# Designing a minibinder against a Bacteroidales DJ-1/PfpI family protein, step by step

The starting design is a 73-residue minibinder that lays its first helix across the target, with its third helix alongside. The target is a DJ-1/PfpI family protein from Bacteroidales, and the sequence used may be just one domain of it. Every structure and binding outcome here comes from a computer prediction, not from a measurement.

Target sequence: MKAYILLAEGFETIEALTPLDILRRCGVDTRTVSISDSLDVVSSHGLIVKADHLLSDDITDGDMVILPGGFPGYVNLGESQQVLDLVRSYDDAGKYVAAICGAPTVLRAAGVGIGKKITCHSSVSDEMAGEYICTCGDVERDGNFITGKGAGLSLPFALSLAEVLSPIETVQKVRQGLQIA

Starting binder: DELTRRLSDAQRFYIAAQRELRARRAAGRSSSSSSGPSASSGSWADLEANVGNYSDADLERLMREAIEFFKVI

Computed backbone of the complex, before any changes:
Amino acid sequence: MKAYILLAEGFETIEALTPLDILRRCGVDTRTVSISDSLDVVSSHGLIVKADHLLSDDITDGDMVILPGGFPGYVNLGESQQVLDLVRSYDDAGKYVAAICGAPTVLRAAGVGIGKKITCHSSVSDEMAGEYICTCGDVERDGNFITGKGAGLSLPFALSLAEVLSPIETVQKVRQGLQIA
Amino acid sequence: DELTRRLSDAQRFYIAAQRELRARRAAGRSSSSSSGPSASSGSWADLEANVGNYSDADLERLMREAIEFFKVI
């Protein structure tokens, strides 16, 4: 199984790095993709990360695309036509699309998952409510869409991604190693 | 609530300002003077409504203020 995490300038550090860590612990081939013309991406709190790929690389070979939030990270994702096209490509292929915090607005911008149950950050819930069923839960899964509420829910969100991409016994071992019940 | 509304308004301003600066760049335009209300006296909604009236430097500064506002909240 292979997953790509898209990194825009201003990405939320916890929301991006928690899925990266958890999925790699599960043995998922998890890679970071800069959506700009540089491999160096600055988080919303000043961490500089060197991504594994640029968006210009062919990253359609994955099983999941992951959209972290962060302000203005999620805005920059939604303003990128290449990101919107990639998200549509994964949805058209029945592959997993995951988004957390403000990044569910990227699903709306791409026009995917209309009518699905989702969660998102409260600051964007009114924007989503006209076209999606917003549950306000911590994490939601509806078909190939997995959404998380925000940075404080990054661990449950990442574990939900792992449950889709890994055997349950692998996820259970990772939970023990993380010291969670 | 009021905090959620203020967060939404700051996000909307940021998007409008970013699009305005991109449009100026694509057209080969820039602006060195501002004719809209100052950030200290206006709401995020007022800033969004006047986005075309601000200099490039003021828009960039206001966009950084929106980011800082979002970090605190």

At one end of helix 1, the binder's Thr4, Leu7 and Ser8 meet a target loop carrying Ser122 and Ser123. In the middle, the binder's Gln11, Tyr14 and Ile15 cover a patch formed by the target's Phe71, Pro72, Tyr74 and Val75. Further along, the binder's Gln18 hydrogen-bonds to target Asn76, while its Arg19 and Arg22 form salt bridges with target Glu79. From helix 3, the binder's Ile67 and Phe70 also reach target Phe71.

Each step makes one or more substitutions in the reference, meaning the best design so far, and is judged against it. The starting design is the first reference.

## Step 1: Tyr14Glu

With Tyr14Glu, the design is expected to be a far weaker binder. The binder's Tyr14, in helix 1, lies against the target's Phe71, Pro72 and Val75, whereas the glutamate variant cannot be placed on the target with confidence. A likely reason is that glutamate removes a broad ring and brings a charge to a nonpolar surface that has nothing to balance it. The reference stays as it is.

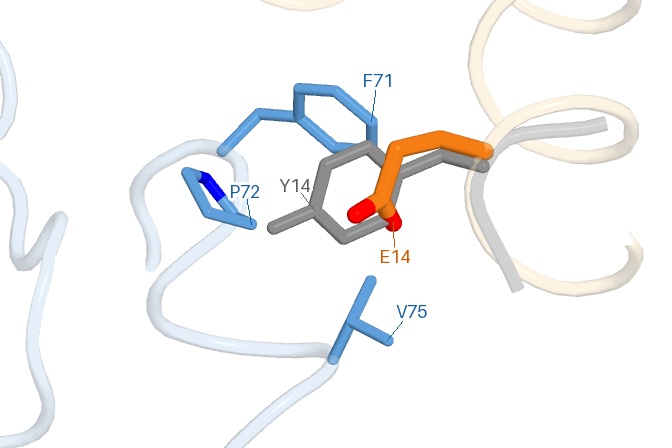
Tyr14Glu beside the target's Phe71, Pro72 and Val75, with the old side chain in gray, the new one in orange and target residues in blue. The close-ups each come from a single predicted structure, whose polar contacts are dashed; the text goes by what most predictions agree on, which may be fewer bonds.

## Step 2: Thr4Tyr

Thr4Tyr is predicted to bind about as well as the reference. Near the start of helix 1, the binder's threonine rests on target Ser122, and the larger tyrosine reaches His121 as well. There is evidently room for a ring here, but the extra contact brings no clear benefit, so Thr4 remains.

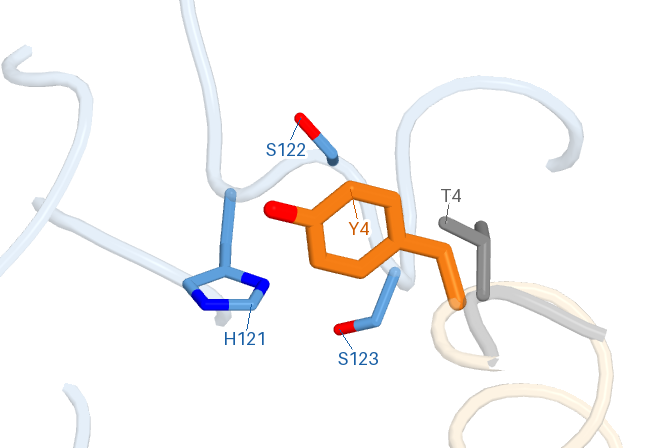
Thr4Tyr near the target's His121, Ser122 and Ser123.

## Step 3: Gln11Ile + Ile67Lys

The predicted effect of Gln11Ile + Ile67Lys is negative. In the reference, the binder's Gln11 sits against target Phe71 and Tyr74 and hydrogen-bonds to Tyr74 and Ser123, while its Ile67 touches Phe71 and Pro72. The variant has no reliable bound position.

Either substitution could be responsible. Isoleucine cannot make glutamine's side-chain hydrogen bonds, and lysine puts a charge beside nonpolar rings. Neither is kept.

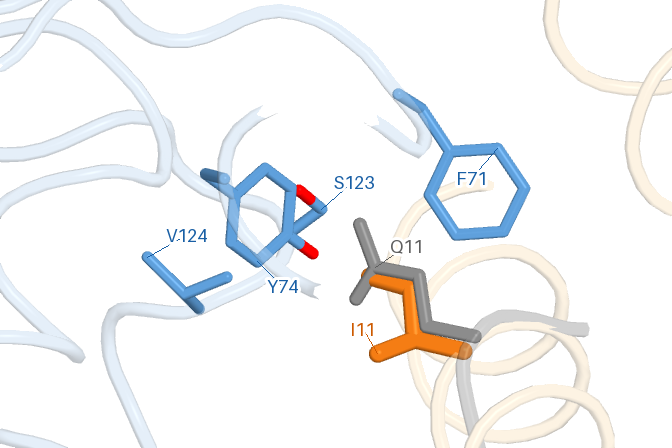
Gln11Ile with the target's Phe71, Tyr74, Ser123 and Val124.

## Step 4: Ala10Val + Ile67Val

Ala10Val + Ile67Val leaves predicted binding essentially unchanged. Binder position 10, in helix 1, only grazes target Phe71 as either alanine or valine. In helix 3, Val67 preserves isoleucine's contacts with the target's Phe71 and Pro72, which suggests that a slightly smaller nonpolar side chain can do the same job. The pair is not carried forward.

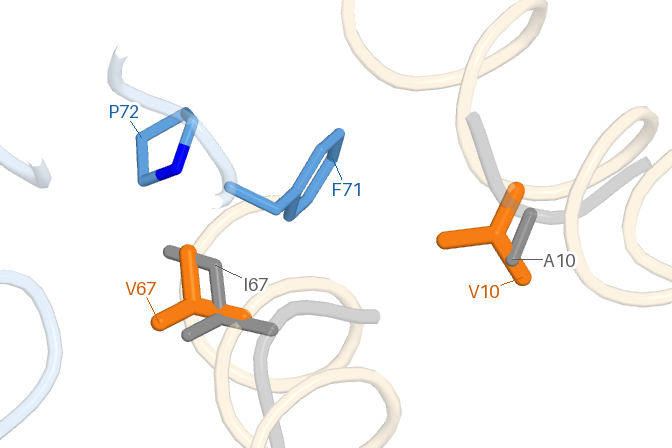
Ala10Val + Ile67Val with the target's Phe71 and Pro72.

## Step 5: Gln18Met

Gln18Met is predicted to bind better. The binder's glutamine hydrogen-bonds to Asn76 on a target helix, and methionine gives up that bond to lie against Val75 and Glu79 of the same helix.

An exposed hydrogen bond often contributes little, because water can satisfy both partners. Methionine's flexible, nonpolar chain plausibly gains more by extending the cover that the binder's Tyr14 and Ile15 give to target Val75. This variant becomes the reference.

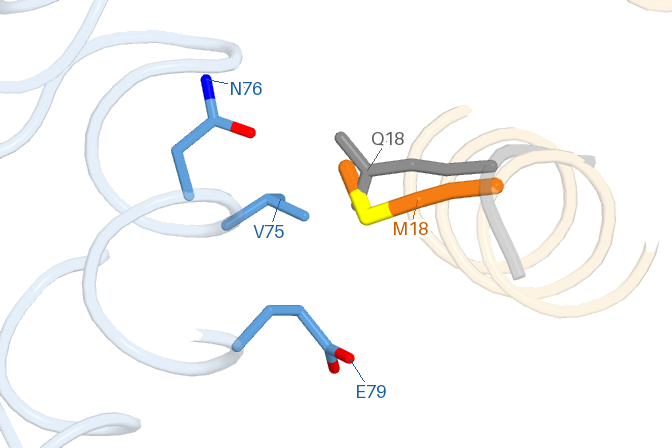
Gln18Met beside the target's Val75, Asn76 and Glu79.

## Step 6: Tyr14Met + Ile15Tyr

Tyr14Met + Ile15Tyr is expected to be a much weaker binder. Both original binder residues touch target Val75, and Tyr14 also covers Phe71 and Pro72. After the substitutions, no dependable binding arrangement emerges.

The helix still carries a tyrosine, but moving one residue along turns it about 100 degrees around the helix axis. It probably cannot stand in for the ring at position 14, and it may also be too bulky for position 15. The two effects cannot be separated, and both substitutions are dropped.

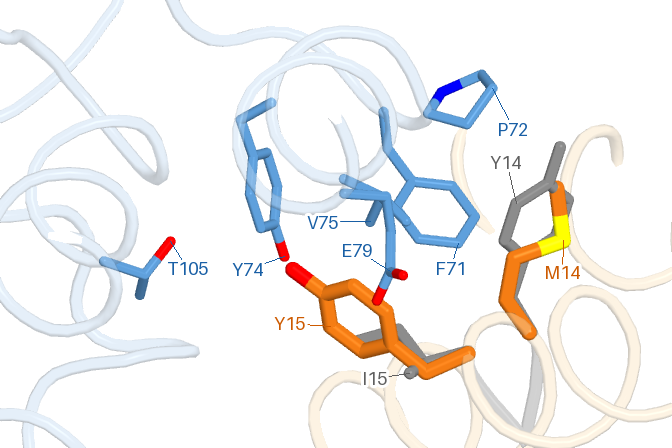
Tyr14Met + Ile15Tyr among target residues including Phe71, Pro72, Tyr74 and Val75.

## Step 7: Phe69Leu

The predicted effect of Phe69Leu is neutral. This binder position is in helix 3, but neither side chain makes lasting contact with the target. Exchanging one nonpolar residue for another away from the interface appears to be tolerated, and the reference keeps Phe69.

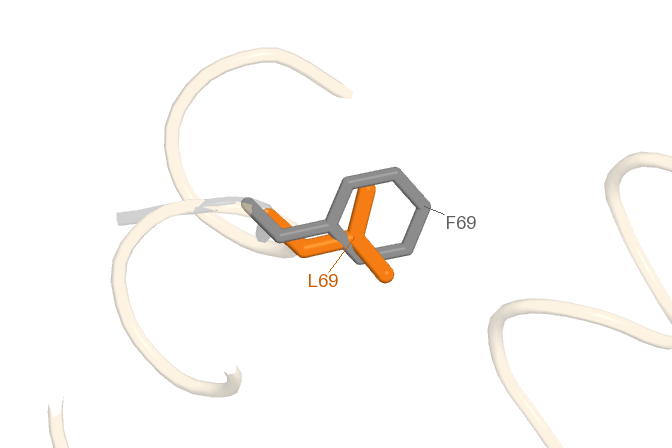
Phe69Leu, with no target residue near enough to be drawn.

## Step 8: Ser33Ala

Ser33Ala makes no real difference to predicted binding. The residue belongs to a serine-rich loop of the binder and does not consistently touch the target in either form. Its hydroxyl therefore has no steady target partner to lose. Ser33 stays.

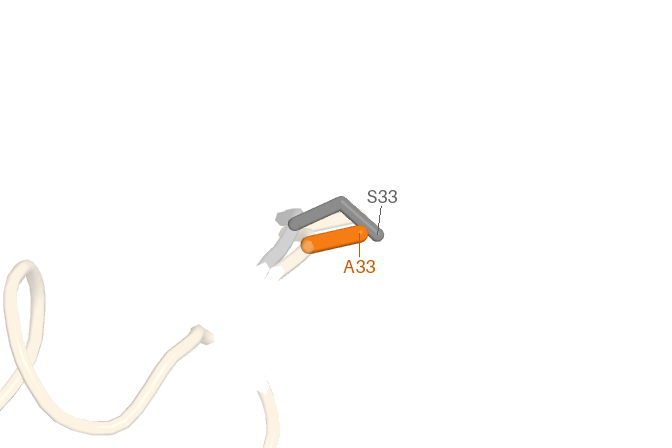
Ser33Ala in a binder loop, with no target residue close enough to show.

## Step 9: Tyr14Leu

Tyr14Leu is predicted to bind far worse. In place of the binder tyrosine's fit against target Phe71, Pro72 and Val75, there is again no trustworthy model of the complex.

Leucine is uncharged and nonpolar, so charge alone is unlikely to explain step 1. What glutamate and leucine both lack is tyrosine's size and flat ring, a shape well suited to lying against phenylalanine and proline. Both also lack its hydroxyl, whose role is not tested separately. Tyr14 is retained.

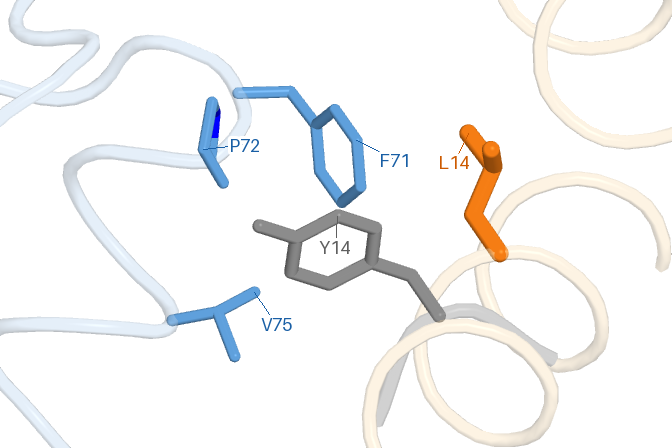
Tyr14Leu facing the target's Phe71, Pro72 and Val75.

## Step 10: Ser8Ala

Ser8Ala is expected to bind much like the reference. The binder's Ser8 hydrogen-bonds to the backbone of target Ser123 in the starting design, but in the current reference it only brushes that residue, as does alanine. A bond that comes and goes between models is probably a minor one. The substitution is not adopted.

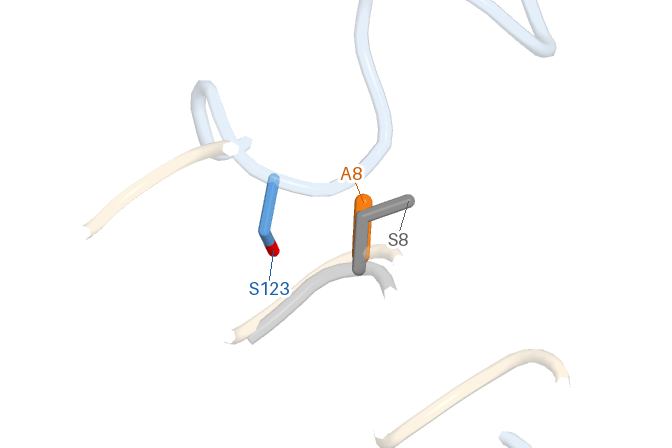
Ser8Ala next to the target's Ser123.

## Step 11: Tyr14Glu + Ile15Met

For Tyr14Glu + Ile15Met, the predicted effect is strongly negative. The reference holds target Phe71, Pro72 and Val75 with Tyr14 and adds to the Val75 contact with Ile15, while the variant's placement is too uncertain to assign contacts.

Tyr14Glu alone causes a large predicted loss in step 1, so it could account for this result too. Methionine at position 15 does not rescue it, and its own effect remains unknown. The reference is unchanged.

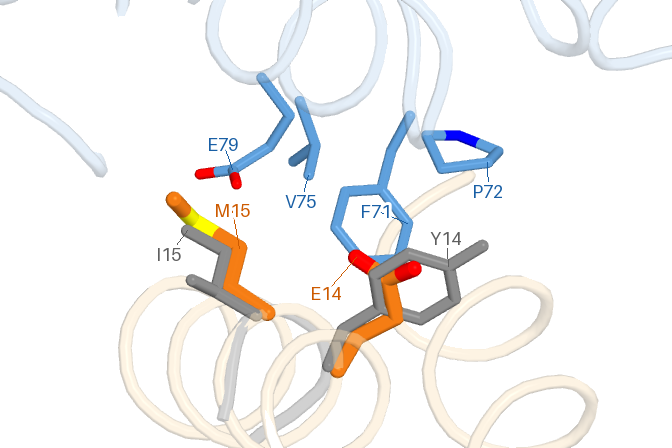
Tyr14Glu + Ile15Met laid onto the earlier design's pose, with the target's Phe71, Pro72, Val75 and Glu79.

## Step 12: Thr4Leu

Predicted binding holds level with Thr4Leu. In the current reference, the binder's Thr4 both touches and hydrogen-bonds to target Ser122. Leucine keeps the touch and loses the bond. Together with step 2, this suggests that the edge of the interface accepts quite different side chains. Thr4 remains in place.

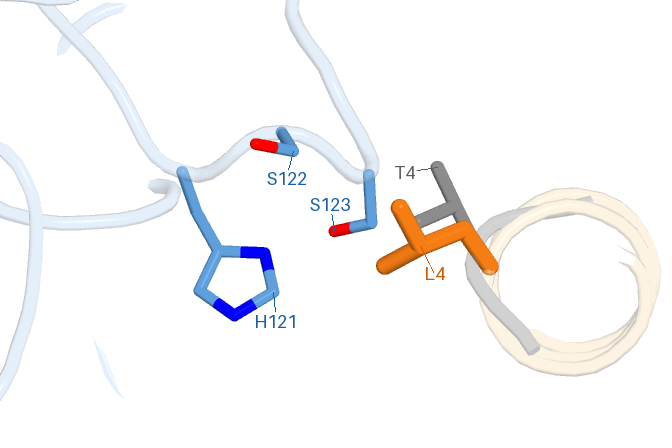
Thr4Leu near the target's His121, Ser122 and Ser123.

## Step 13: Ala10Ser

The Ala10Ser variant is expected to be a stronger binder. Like alanine, serine at this helix 1 position makes only glancing contact with target Phe71, so the contacts do not explain the gain. Ser10 joins Met18 in the new reference.

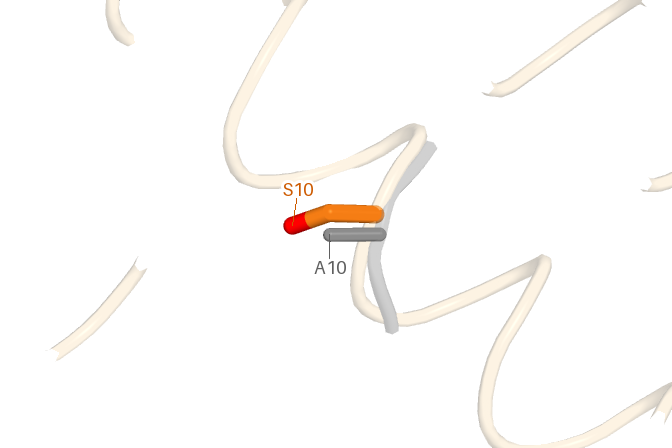
Ala10Ser, with no target residue within drawing range.

## Step 14: Arg64Asp + Phe70Asn

The predicted effect of Arg64Asp + Phe70Asn is positive. Both positions are in the binder's helix 3. Position 64 has no stable contact with the target before or after, while the smaller, polar Asn70 still rests against target Phe71, as phenylalanine does. Elsewhere, the binder's terminal Ile73 gains a contact with target His121.

Removing the bulky ring may let the binder's tail settle differently, and reversing the charge at position 64 could affect the helix or the overall electrostatics. Neither substitution can be credited alone, and both go into the reference.

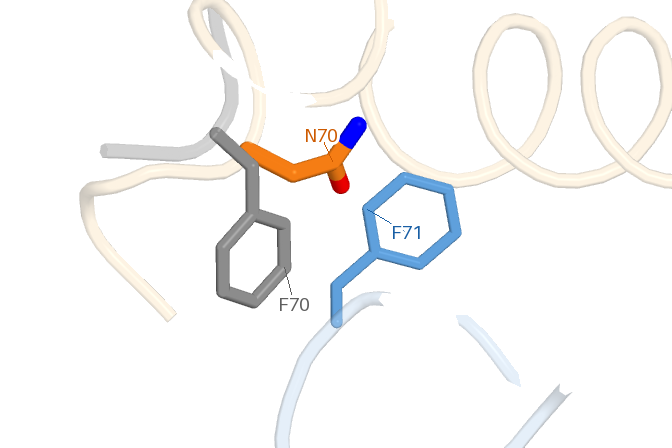
Phe70Asn beside the target's Phe71.

## Step 15: Asn70Leu

Asn70Leu is predicted to bind worse. Leucine at binder position 70 touches target Phe71 just as asparagine does, and the binder's Ile73 picks up a contact with Phe71 too.

A nonpolar residue might seem the natural partner for that ring, and the contacts alone do not account for the loss. One possibility, consistent with step 14, is that a small polar side chain suits the end of helix 3 and the arrangement of the tail beyond it. Asn70 is kept.

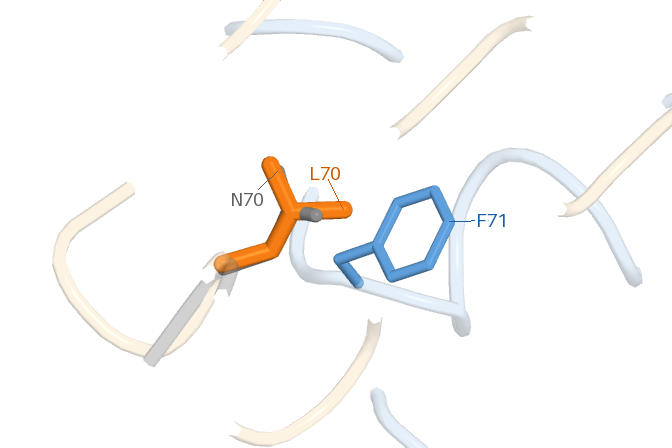
Asn70Leu against the target's Phe71.

## Step 16: Ile73Pro

Ile73Pro is expected to be a weaker binder. Isoleucine, the binder's last residue, leans on target His121, whereas proline makes no persistent contact with the target. Proline's side chain loops back onto its own backbone, which limits both reach and flexibility and probably costs the tail its foothold. The reference keeps Ile73.

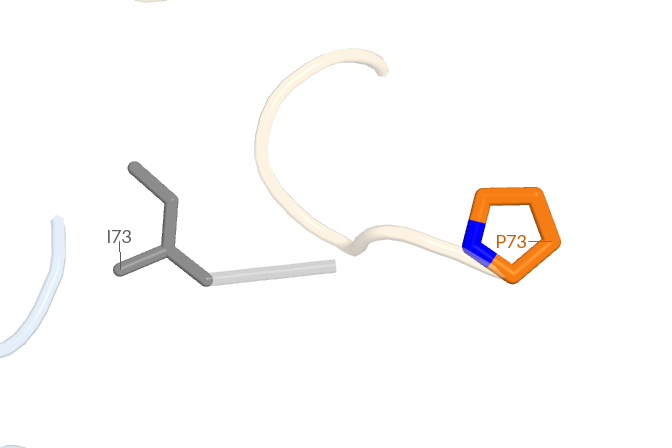
Ile73Pro with the old binder laid onto the new pose, and no target residue near enough to appear.

## Step 17: Asn70Leu + Ile73Trp

With Asn70Leu + Ile73Trp, the design is predicted to bind much worse. The binder's Leu70 still touches target Phe71, but Trp73 loses isoleucine's contact with His121 and finds no steady replacement.

The drop is larger than for Asn70Leu alone, which suggests that tryptophan adds to the damage, at least alongside Leu70. Its broad ring may not fit where isoleucine does. Neither substitution is kept.

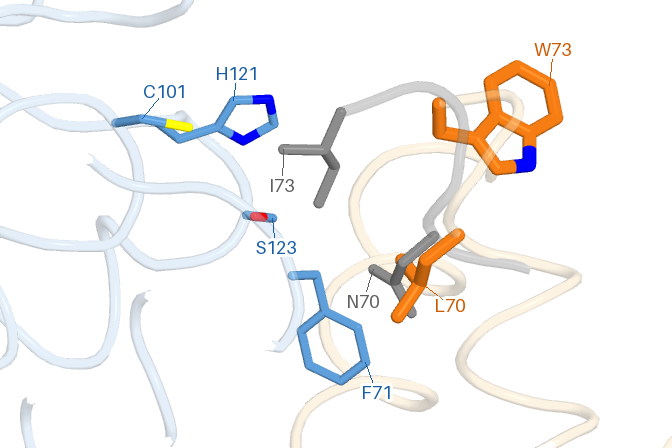
Asn70Leu + Ile73Trp with the target's Phe71, Cys101, His121 and Ser123.

## The best design

The best design is the reference from step 14, carrying Ala10Ser + Gln18Met + Arg64Asp + Phe70Asn. It is predicted to bind far better than the starting design, and its interface is modelled with confidence.

Final binder: DELTRRLSDSQRFYIAAMRELRARRAAGRSSSSSSGPSASSGSWADLEANVGNYSDADLERLMDEAIEFNKVI

The binder's Gln11, Tyr14 and Ile15 keep their original contacts, with Met18 adding cover for target Val75. In the tail, the binder's Lys71 hydrogen-bonds to the backbone of target Ser44, and Ile73 rests on target His121.

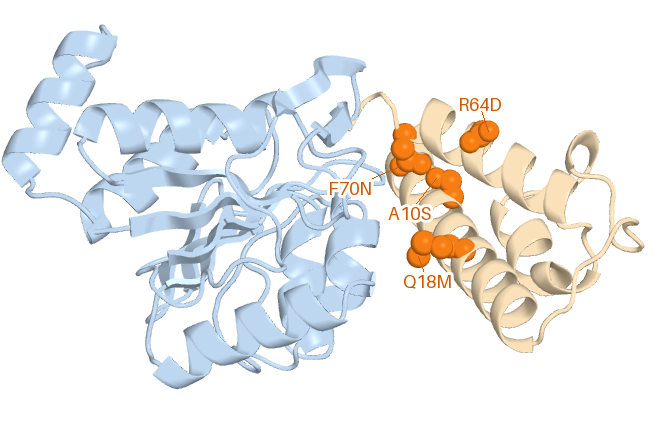
The whole final complex, with the target in pale blue, the binder in pale orange and the side chains that differ from the start as orange spheres.

## What this target wants from a binder

Above all, the predictions favor covering the target's Phe71, Pro72 and Val75 with tyrosine at binder position 14. Every variant that replaces it, whether with a charged or a nonpolar side chain, is predicted to bind far worse. Around it, they favor methionine at position 18, and the best design keeps nonpolar residues at 15 and 67, where valine also appears acceptable for the latter.

The modelled polar anchors are the binder's Gln11, bonded to target Tyr74 and Ser123, and its Arg19 and Arg22, paired with target Glu79. Their individual worth is uncertain, since Gln11 is changed only in a pair and the arginines are never changed. The predictions do argue against combining isoleucine at 11 with lysine at 67.

Near the binder's tail, they favor Asn70, introduced together with Asp64, and an isoleucine at 73 that can reach target His121. Leucine at 70 and proline at 73 are best avoided, as is tryptophan at 73 alongside that leucine. Serine is preferred at position 10 for reasons the contacts do not reveal, while binder positions 4, 8, 33 and 69 are predicted to be indifferent to the substitutions tried.